# Mutating a nanobody against a tetratricopeptide repeat protein

A helical phenylalanine, met by aromatic side chains from two binder loops, marks this site on a tetratricopeptide repeat-containing protein from Alphaproteobacteria. The binder is a nanobody with binding loops CDR1, CDR2 and CDR3. Every complex here is a computer model, and every outcome is predicted rather than measured.

Target sequence: MRKAADILYLLSTYAIKGQFVEKALIYSQSGHHLFPQDTRLLETYVFSLLLNGNYEKAEEVLKSTDIRSQNLDFLRLRLSMILKKTTEEKTQLARMYLST

Starting nanobody: QVQLVESGGGLVQAGGSLRLSCAASGYSISFFNVGWYRQAPGKERELVAGISAAGGSTYYADSVKGRFTISRDNAKNTVYLQMNSLKPEDTAVYYCAAEFFFLPFLDYWGQGTQVTVSS

Folding the sequences together gives this model.
């Protein structure tokens, strides 16, 4: 129960550290689905969506939650700035996160 | 992989200036709180200056306030430390370190650059 949430959080965060952004999304999406009140998993899920360029889904998720945190506020601000850019600029930002 | 590479160190006379650079690869530097640390021989590593991800809020150790300036250039994916009015006691290896704005377990460190200030 709690250990499963901790494991999914840990897997998603280490996937982010290693630049495995697709796996990070899988782990954090599953984690948020299974533990919708776990703030850490929501934050990681939203960040993983940004890293994968899934900006509309990130906005949808952020609008659907009542959870408040400073990290979510930071992510909301960053997403709003991204959404005001052209599609080409959004694509360039997503690819920059994945370049090596 | 994510890498931080420091440059700009060297030998300089007291009263001189140097500008250190910390170039990041792998992720945008804008996702990180970045700090400059230094370590002199036989001393503990100390935080010298920091810049936050969110708005460029800065921190300076008392020993460098007014002399050092940290800044960020997101377009070049680089953080700078401008060091003015250098003193012999500023002699140290300088390291940049970055941590994600909300993942405090995940940090990255550069290999360091030597700064030597002669009297």
């Amino acid at each position: 129960m709690r250990k499963a949430a901790d494991i999914l959080y840990l897997l998603s965060t280490y996937a982010i550290k290693g630049q495995f952004v697709e796996k990070a999304l899988i782990y954090s999406q599953s984690g948020h689905h299974l533990f919708p009140q776990d703030t850490r998993l929501l934050e990681t899920y939203v960040f993983s969506l940004l890293l994968n360029g899934n900006y509309e889904k990130a906005e949808e998720v952020l609008k659907s939650t009542d959870i408040r945190s400073q990290n979510l506020d930071f992510l909301r601000l960053r997403l709003s700035m991204i959404l005001k850019k052209t599609t080409e600029e959004k694509t360039q930002l997503a690819r920059m996160y994945l370049s090596t | 992989q994510v890498q931080l590479v420091e440059s700009g160190g060297g030998l300089v006379q007291a009263g001189g200036s140097l500008r250190l650079s910390c170039a990041a690869s792998g992720y945008s530097i804008s996702f990180f709180n970045v700090g400059w640390y230094r370590q002199a021989p036989g001393k503990e590593r100390e935080l010298v200056a920091g810049i936050s991800a969110a708005g460029g809020s800065t921190y300076y150790a008392d020993s460098v306030k007014g002399r050092f300036t940290i800044s960020r250039d997101n377009a070049k994916n680089t953080v700078y430390l401008q060091m003015n009015s250098l003193k012999p006691e500023d002699t140290a290896v300088y390291y940049c370190a970055a941590e994600f704005f909300f993942l405090p377990f995940l940090d990255y460190w550069g290999q360091g650059t030597q700064v030597t200030v002669s009297s």

That phenylalanine is target F47. Numbering runs sequentially along each chain, without an antibody scheme. All mutations are in the binder, and each mutant is made from and compared with the baseline, the best design so far.

1. What is your verdict on T58P/E99R: a help, a hindrance, or neither? A predicted help, and it becomes the baseline. Neither position 58 in CDR2 nor 99 in CDR3 steadily touches the target, before or after, although binder F105 gains contact with target L10. Proline's rigidity or the reversed charge may act indirectly, but the contacts do not settle why.

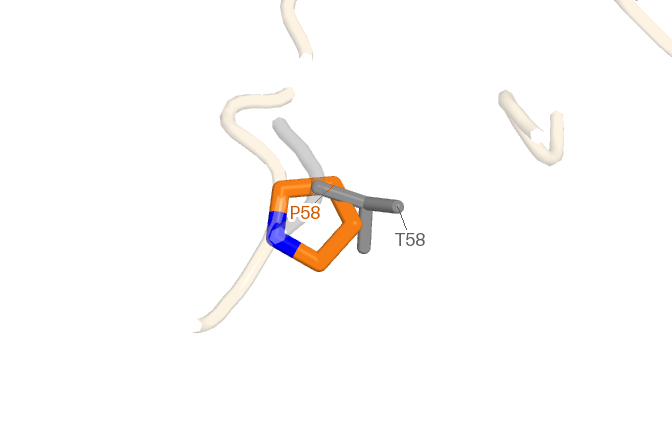
T58P, with no target residue close enough to draw; close-ups show old side chains in gray, new ones in orange and target residues in blue. The close-ups each come from a single predicted structure, whose polar contacts are dashed; the text follows the consensus of the predictions, so the two can differ.

2. How is predicted binding affected by F100M/F101E? Very negatively: no reliable complex emerges. In CDR3, F100 rests against target I16 and F47, and F101 against target N71, F74 and L75. This largely nonpolar surface probably suits rings better than a flexible methionine or a charged glutamate.

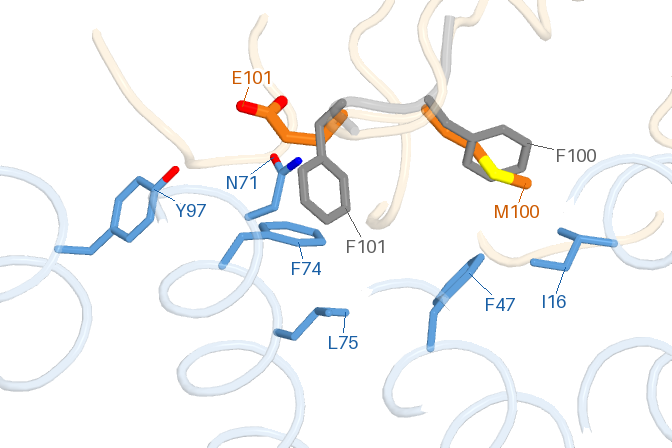
F100M/F101E with target I16, F47, N71, F74 and L75.

3. What would you expect from Y27R/Y108R? Expect much weaker binding, with no dependable pose. Y27 in CDR1 hydrogen-bonds to the backbone of target I16 and touches target I16, Q19, L51 and L98. Y108 in CDR3 lies against target K17 and bonds to its backbone. Arginines may fit poorly beside these nonpolar groups and a positive lysine.

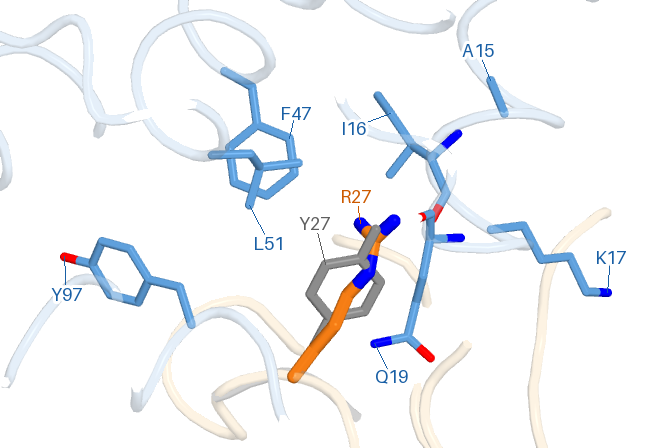
Y27R laid onto the baseline pose, with target I16, K17, Q19 and L51.

4. Does L103Y/Y108W help, hinder, or do neither? Neither, really, by prediction, so the baseline stays. In CDR3, Y103 keeps leucine's contacts with target Y9 and T13, reaches target F47 and hydrogen-bonds to target T44. W108 still lies against target K17 but loses the backbone bond. Neighboring contacts also shift, so gains and losses may cancel.

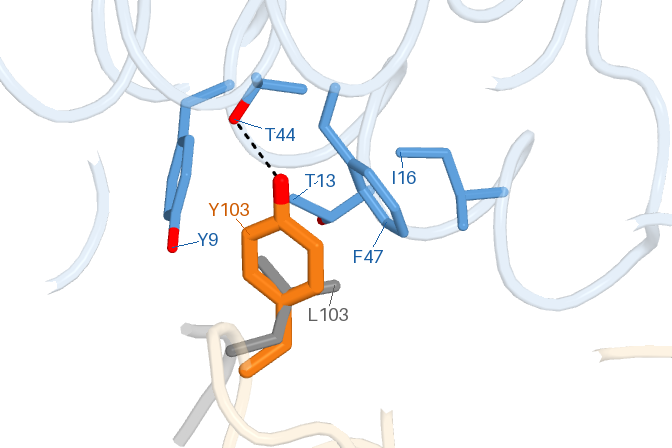
L103Y with target Y9, T13, T44 and F47.

5. How does Y27F/F31Y affect modeled binding? Very negatively, leaving the pose uncertain. In CDR1, Y27 loses the hydroxyl suited to bonding with the backbone of target I16, while F31 gains one where it meets target F47, R78 and Y97. Removing a paired polar group or burying an unpaired one could each be costly.

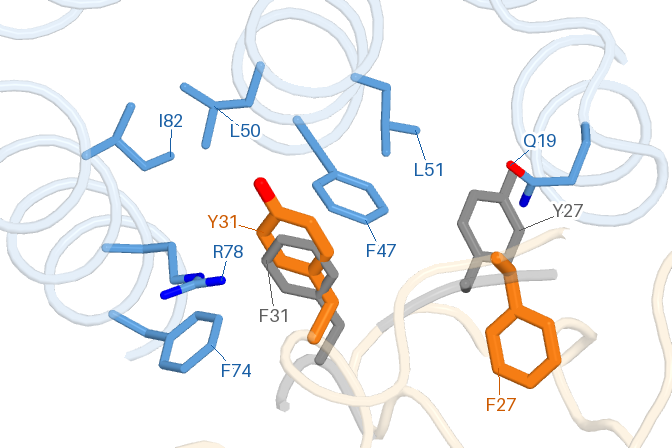
Y27F/F31Y with target Q19, F47, L51 and R78.

6. What should happen with S28V/A53Q? Expect weaker binding. Position 28 in CDR1 still touches target Y97, and position 53 in CDR2 still touches target F74. The larger side chains find no new partners, and the contacts do not explain the decline.

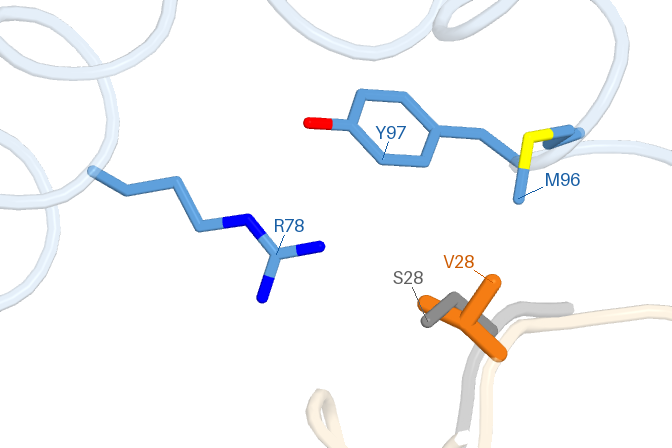
S28V with target R78, M96 and Y97.

7. What is your verdict on G26A/Y108R? A predicted hindrance. In CDR1, G26's backbone hydrogen bond to target Q19 gives way to simple contact, while R108 loses tyrosine's hold on target K17. The pose shifts: binder F31 gains target L50 and L51, but binder F100 leaves target I16. The two lost bonds may help position the binder.

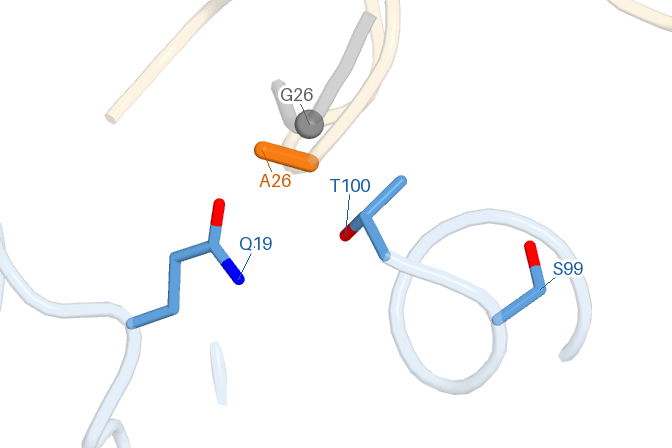
G26A with target Q19, S99 and T100.

8. How is predicted binding affected by F32L/A54V? Very positively, and both mutations carry forward. Position 32 in CDR1 has no steady target contact either way. In CDR2, A54 only grazes target F74, whereas V54 sits against target Q70 and F74. Binder S30 adds a backbone bond to target R78, and binder F31 gains target F74 as A53 loses it. Valine plausibly fills spare room, though L32 may contribute indirectly.

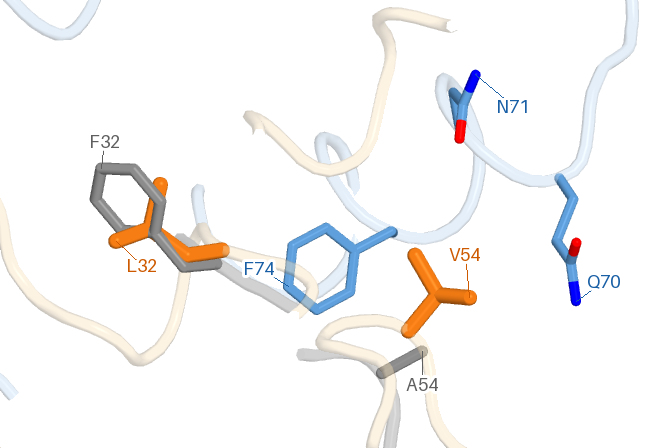
F32L/A54V with target Q70, N71 and F74.

9. What would you expect from S30E/Y108Q? Expect weaker binding, likely. In CDR1, S30 hydrogen-bonds to target R78 through both backbone and side chain; E30 instead forms a salt bridge with it and touches target Y97. Q108 loses target K17, which forms a salt bridge with binder D107, and binder F31 loses target R78. The new charge pairs apparently fail to repay what is lost.

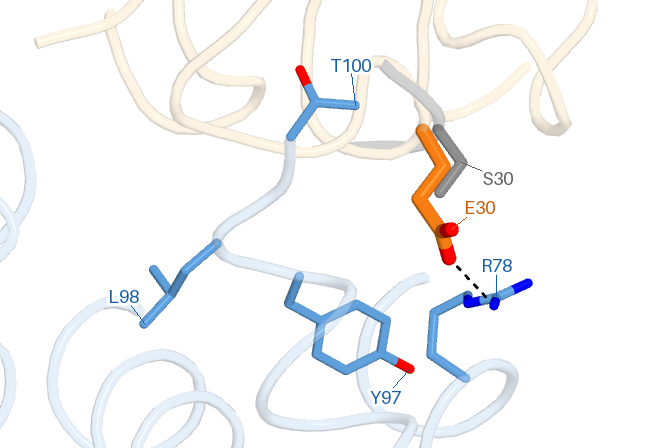
S30E with target R78, Y97, L98 and T100.

10. Is Y27G/D107F a help, a hindrance, or neither? A hindrance, the model suggests. Glycine gives up Y27's hydrogen bond and its contacts with target I16, Q19, L51 and Y97. In CDR3, F107 merely brushes target K17, as aspartate does. Losing the tyrosine is the likelier cause.

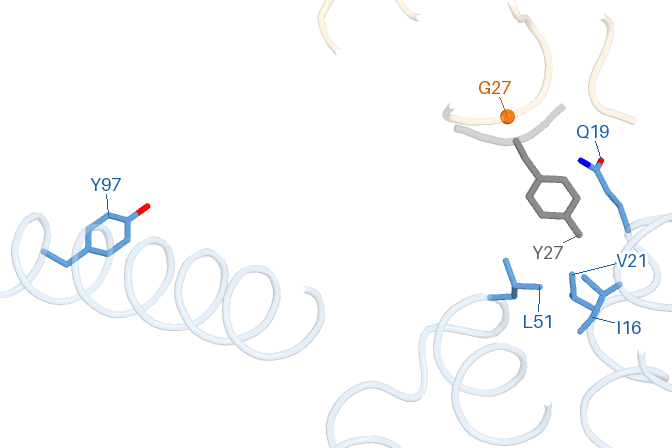
Y27G with target I16, Q19, L51 and Y97.

11. How does F31E/Y108F affect computed binding? Very negatively, with no convincing pose. F31 nestles among target F47, F74, R78 and L98, where glutamate would probably bury a charge despite the nearby arginine. F108 keeps a ring but lacks the hydroxyl for bonding to the backbone of target K17.

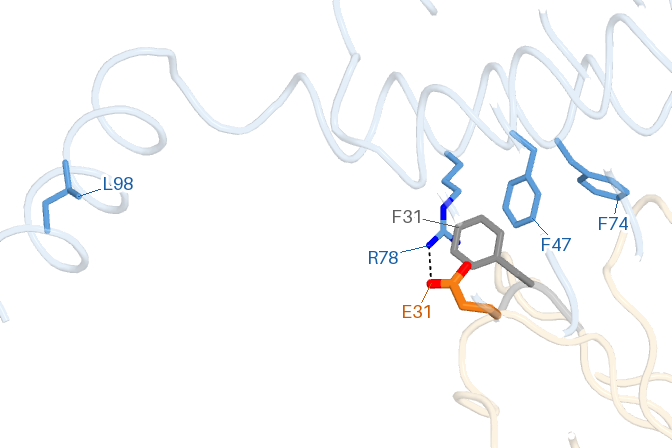
F31E with target F47, F74, R78 and L98.

12. What should happen with F102E/L106I? Expect far weaker binding and no settled complex. In CDR3, F102 contacts target T44, F47 and N71, while L106 contacts target T13, Y14 and K17. Glutamate removes a ring and brings negative charge near target E43; isoleucine's different branching might also fit poorly.

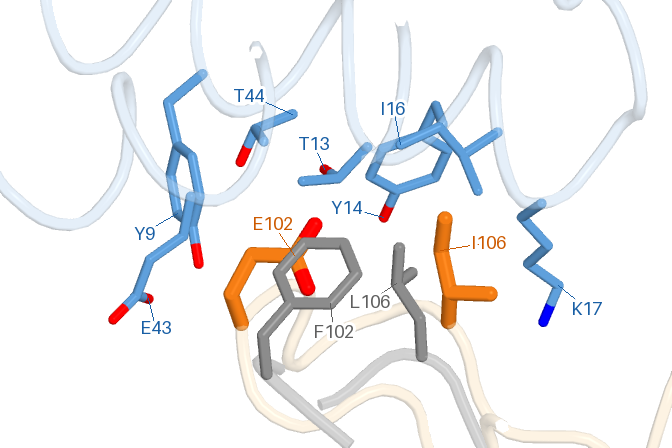
F102E/L106I laid onto the baseline pose, with target T13, Y14, K17, E43 and T44.

13. What is your verdict on F100Y/L103P? A large predicted hindrance, with no trustworthy pose. Y100 adds a hydroxyl where phenylalanine meets nonpolar target I16 and F47. P103 replaces the leucine touching target Y9 and T13 and may bend CDR3 out of shape. Either could be responsible.

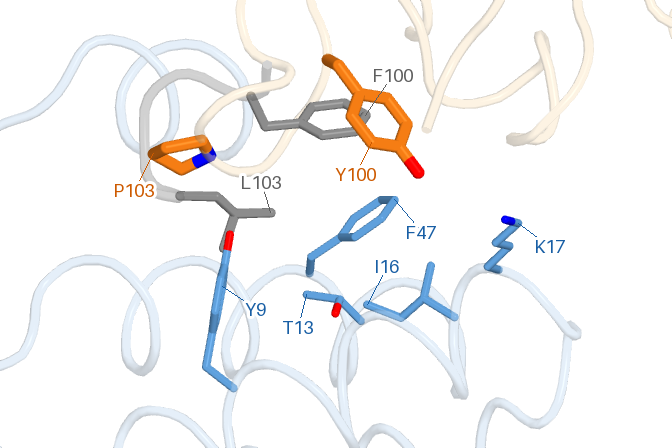
F100Y/L103P with target Y9, T13, I16 and F47.

14. How is modeled binding affected by F102K/L106Y? Very negatively: the binder finds no clear placement. Lysine removes the ring beside target F47, and tyrosine may crowd leucine's spot by target T13, Y14 and K17. Both charges fare badly at 102, hinting that nonpolar packing matters, although both mutants also alter 106.

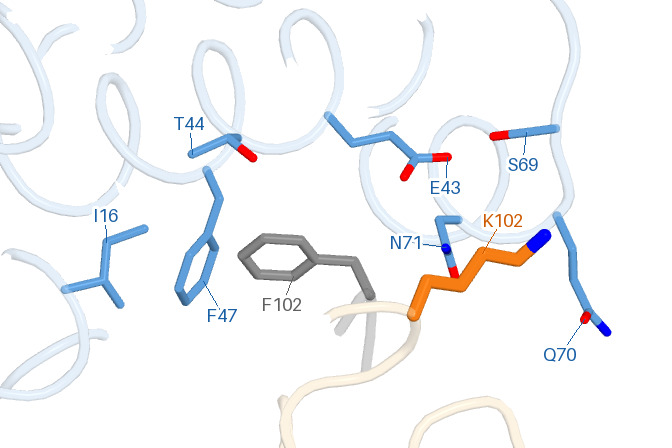
F102K laid onto the baseline pose, with target E43, T44, F47 and N71.

15. What would you expect from S28G/F105Y? Expect weaker binding. G28 loses serine's faint contacts with the target's tail, Y97 to T100. In CDR3, F105 lies against target Y9, L10 and T13, but Y105 holds none of them steadily. Its hydroxyl may prefer water, or glycine may loosen CDR1.

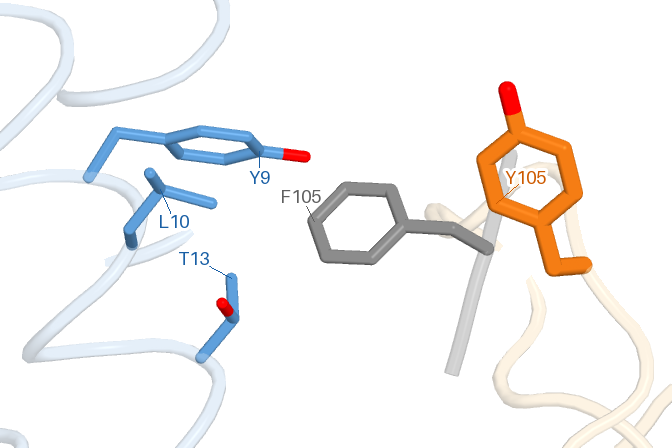
F105Y with target Y9, L10 and T13.

16. Does V54I/D107G help, hinder, or do neither? It is predicted to help, and becomes the baseline. I54 keeps valine's contacts with target Q70 and F74, while G107 replaces a glancing contact with a backbone hydrogen bond to target K17. Binder A53 regains target F74, and binder F102 reaches target E43. Fuller packing and a more flexible backbone may both contribute.

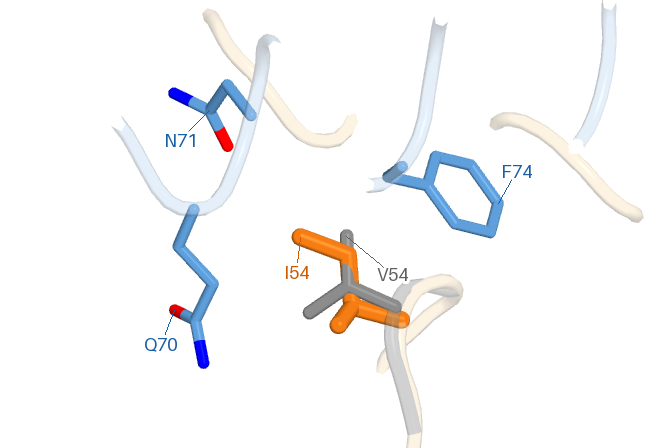
V54I with target Q70, N71 and F74.

17. How does F31M/F102M affect predicted binding? Very negatively, leaving no credible pose. F31 contacts target F47, R78 and L98, and F102 contacts target E43, T44, F47 and N71. Methionine is nonpolar too, so at least one of these positions seems to need the flat, rigid shape of a ring.

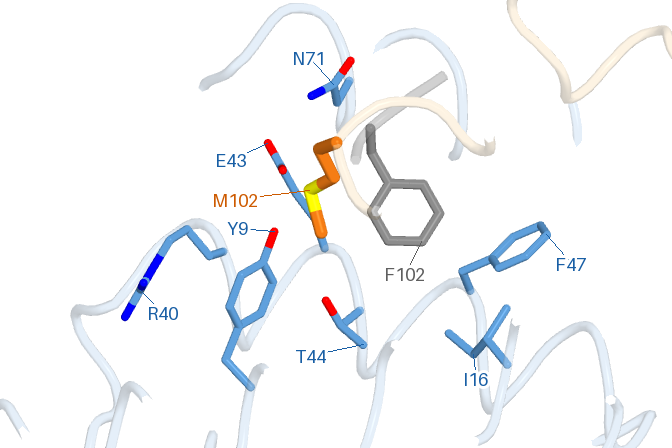
F102M laid onto the baseline pose, with target E43, T44, F47 and N71.

18. What should happen with Y27H/S28E? Expect much weaker binding. H27 keeps target L51 and Y97 but loses target I16 and Q19, including the hydrogen bond. E28 leaves target S99 for a salt bridge with target R78, a hydrogen bond to target Y97 and contact with target M96. Binder Q1 and V2 also release target Q19, so losses along this edge may outweigh the gains.

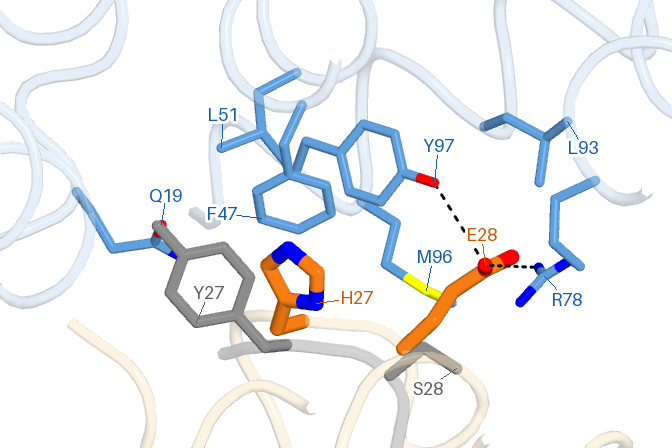
Y27H/S28E with target Q19, L51, R78, M96 and Y97.

19. What is your verdict on I54L/P58T? A predicted hindrance. L54 still touches target Q70 and F74, but binder A53 loses target F74. Position 58 stays out of steady contact. Branching close to the backbone, as in valine and isoleucine, may suit 54, though removing the proline could equally matter.

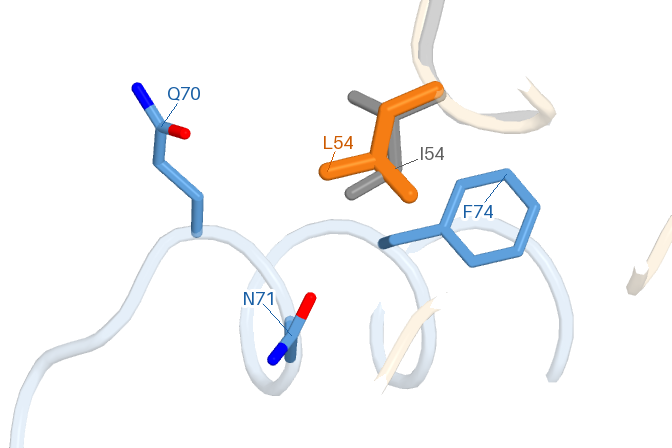
I54L with target Q70, N71 and F74.

The best design is mutant 16, carrying F32L/A54I/T58P/E99R/D107G. It is predicted to bind far better than the start, with a confidently modeled interface.

Final nanobody: QVQLVESGGGLVQAGGSLRLSCAASGYSISFLNVGWYRQAPGKERELVAGISAIGGSPYYADSVKGRFTISRDNAKNTVYLQMNSLKPEDTAVYYCAARFFFLPFLGYWGQGTQVTVSS

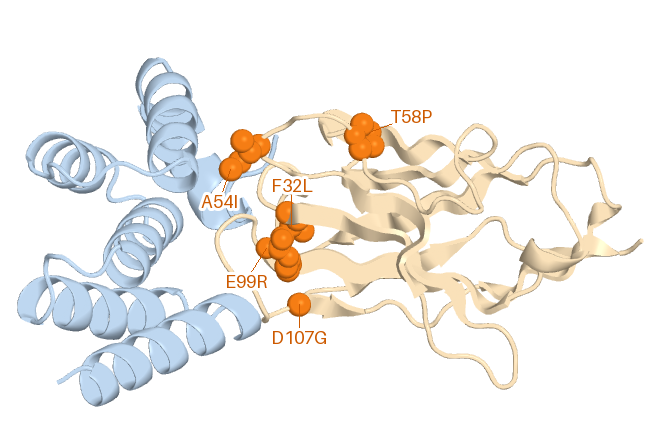
The final complex, with the target pale blue, the binder pale orange and side chains that differ from the start as orange spheres.

What does this target want? Because mutations come in pairs, single-position preferences remain inferences. The predictions favor phenylalanines at binder positions 31, 100, 101 and 102 around target F47, with nonpolar L103, F105 and L106 along the target helix from Y9 to K17. They favor tyrosines at binder 27 and 108, bonding to the backbones of target I16 and K17, and small residues at binder 26, 30 and 107, bonding to target Q19, R78 and K17 respectively. Beside target Q70 and F74, they favor isoleucine or valine at binder 54. Binder L32, P58 and R99 accompany predicted gains without steady target contact.

The predictions disfavor replacing the phenylalanines that contact the target with charged residues, methionine or even tyrosine, and giving up established hydrogen bonds and packing for new salt bridges.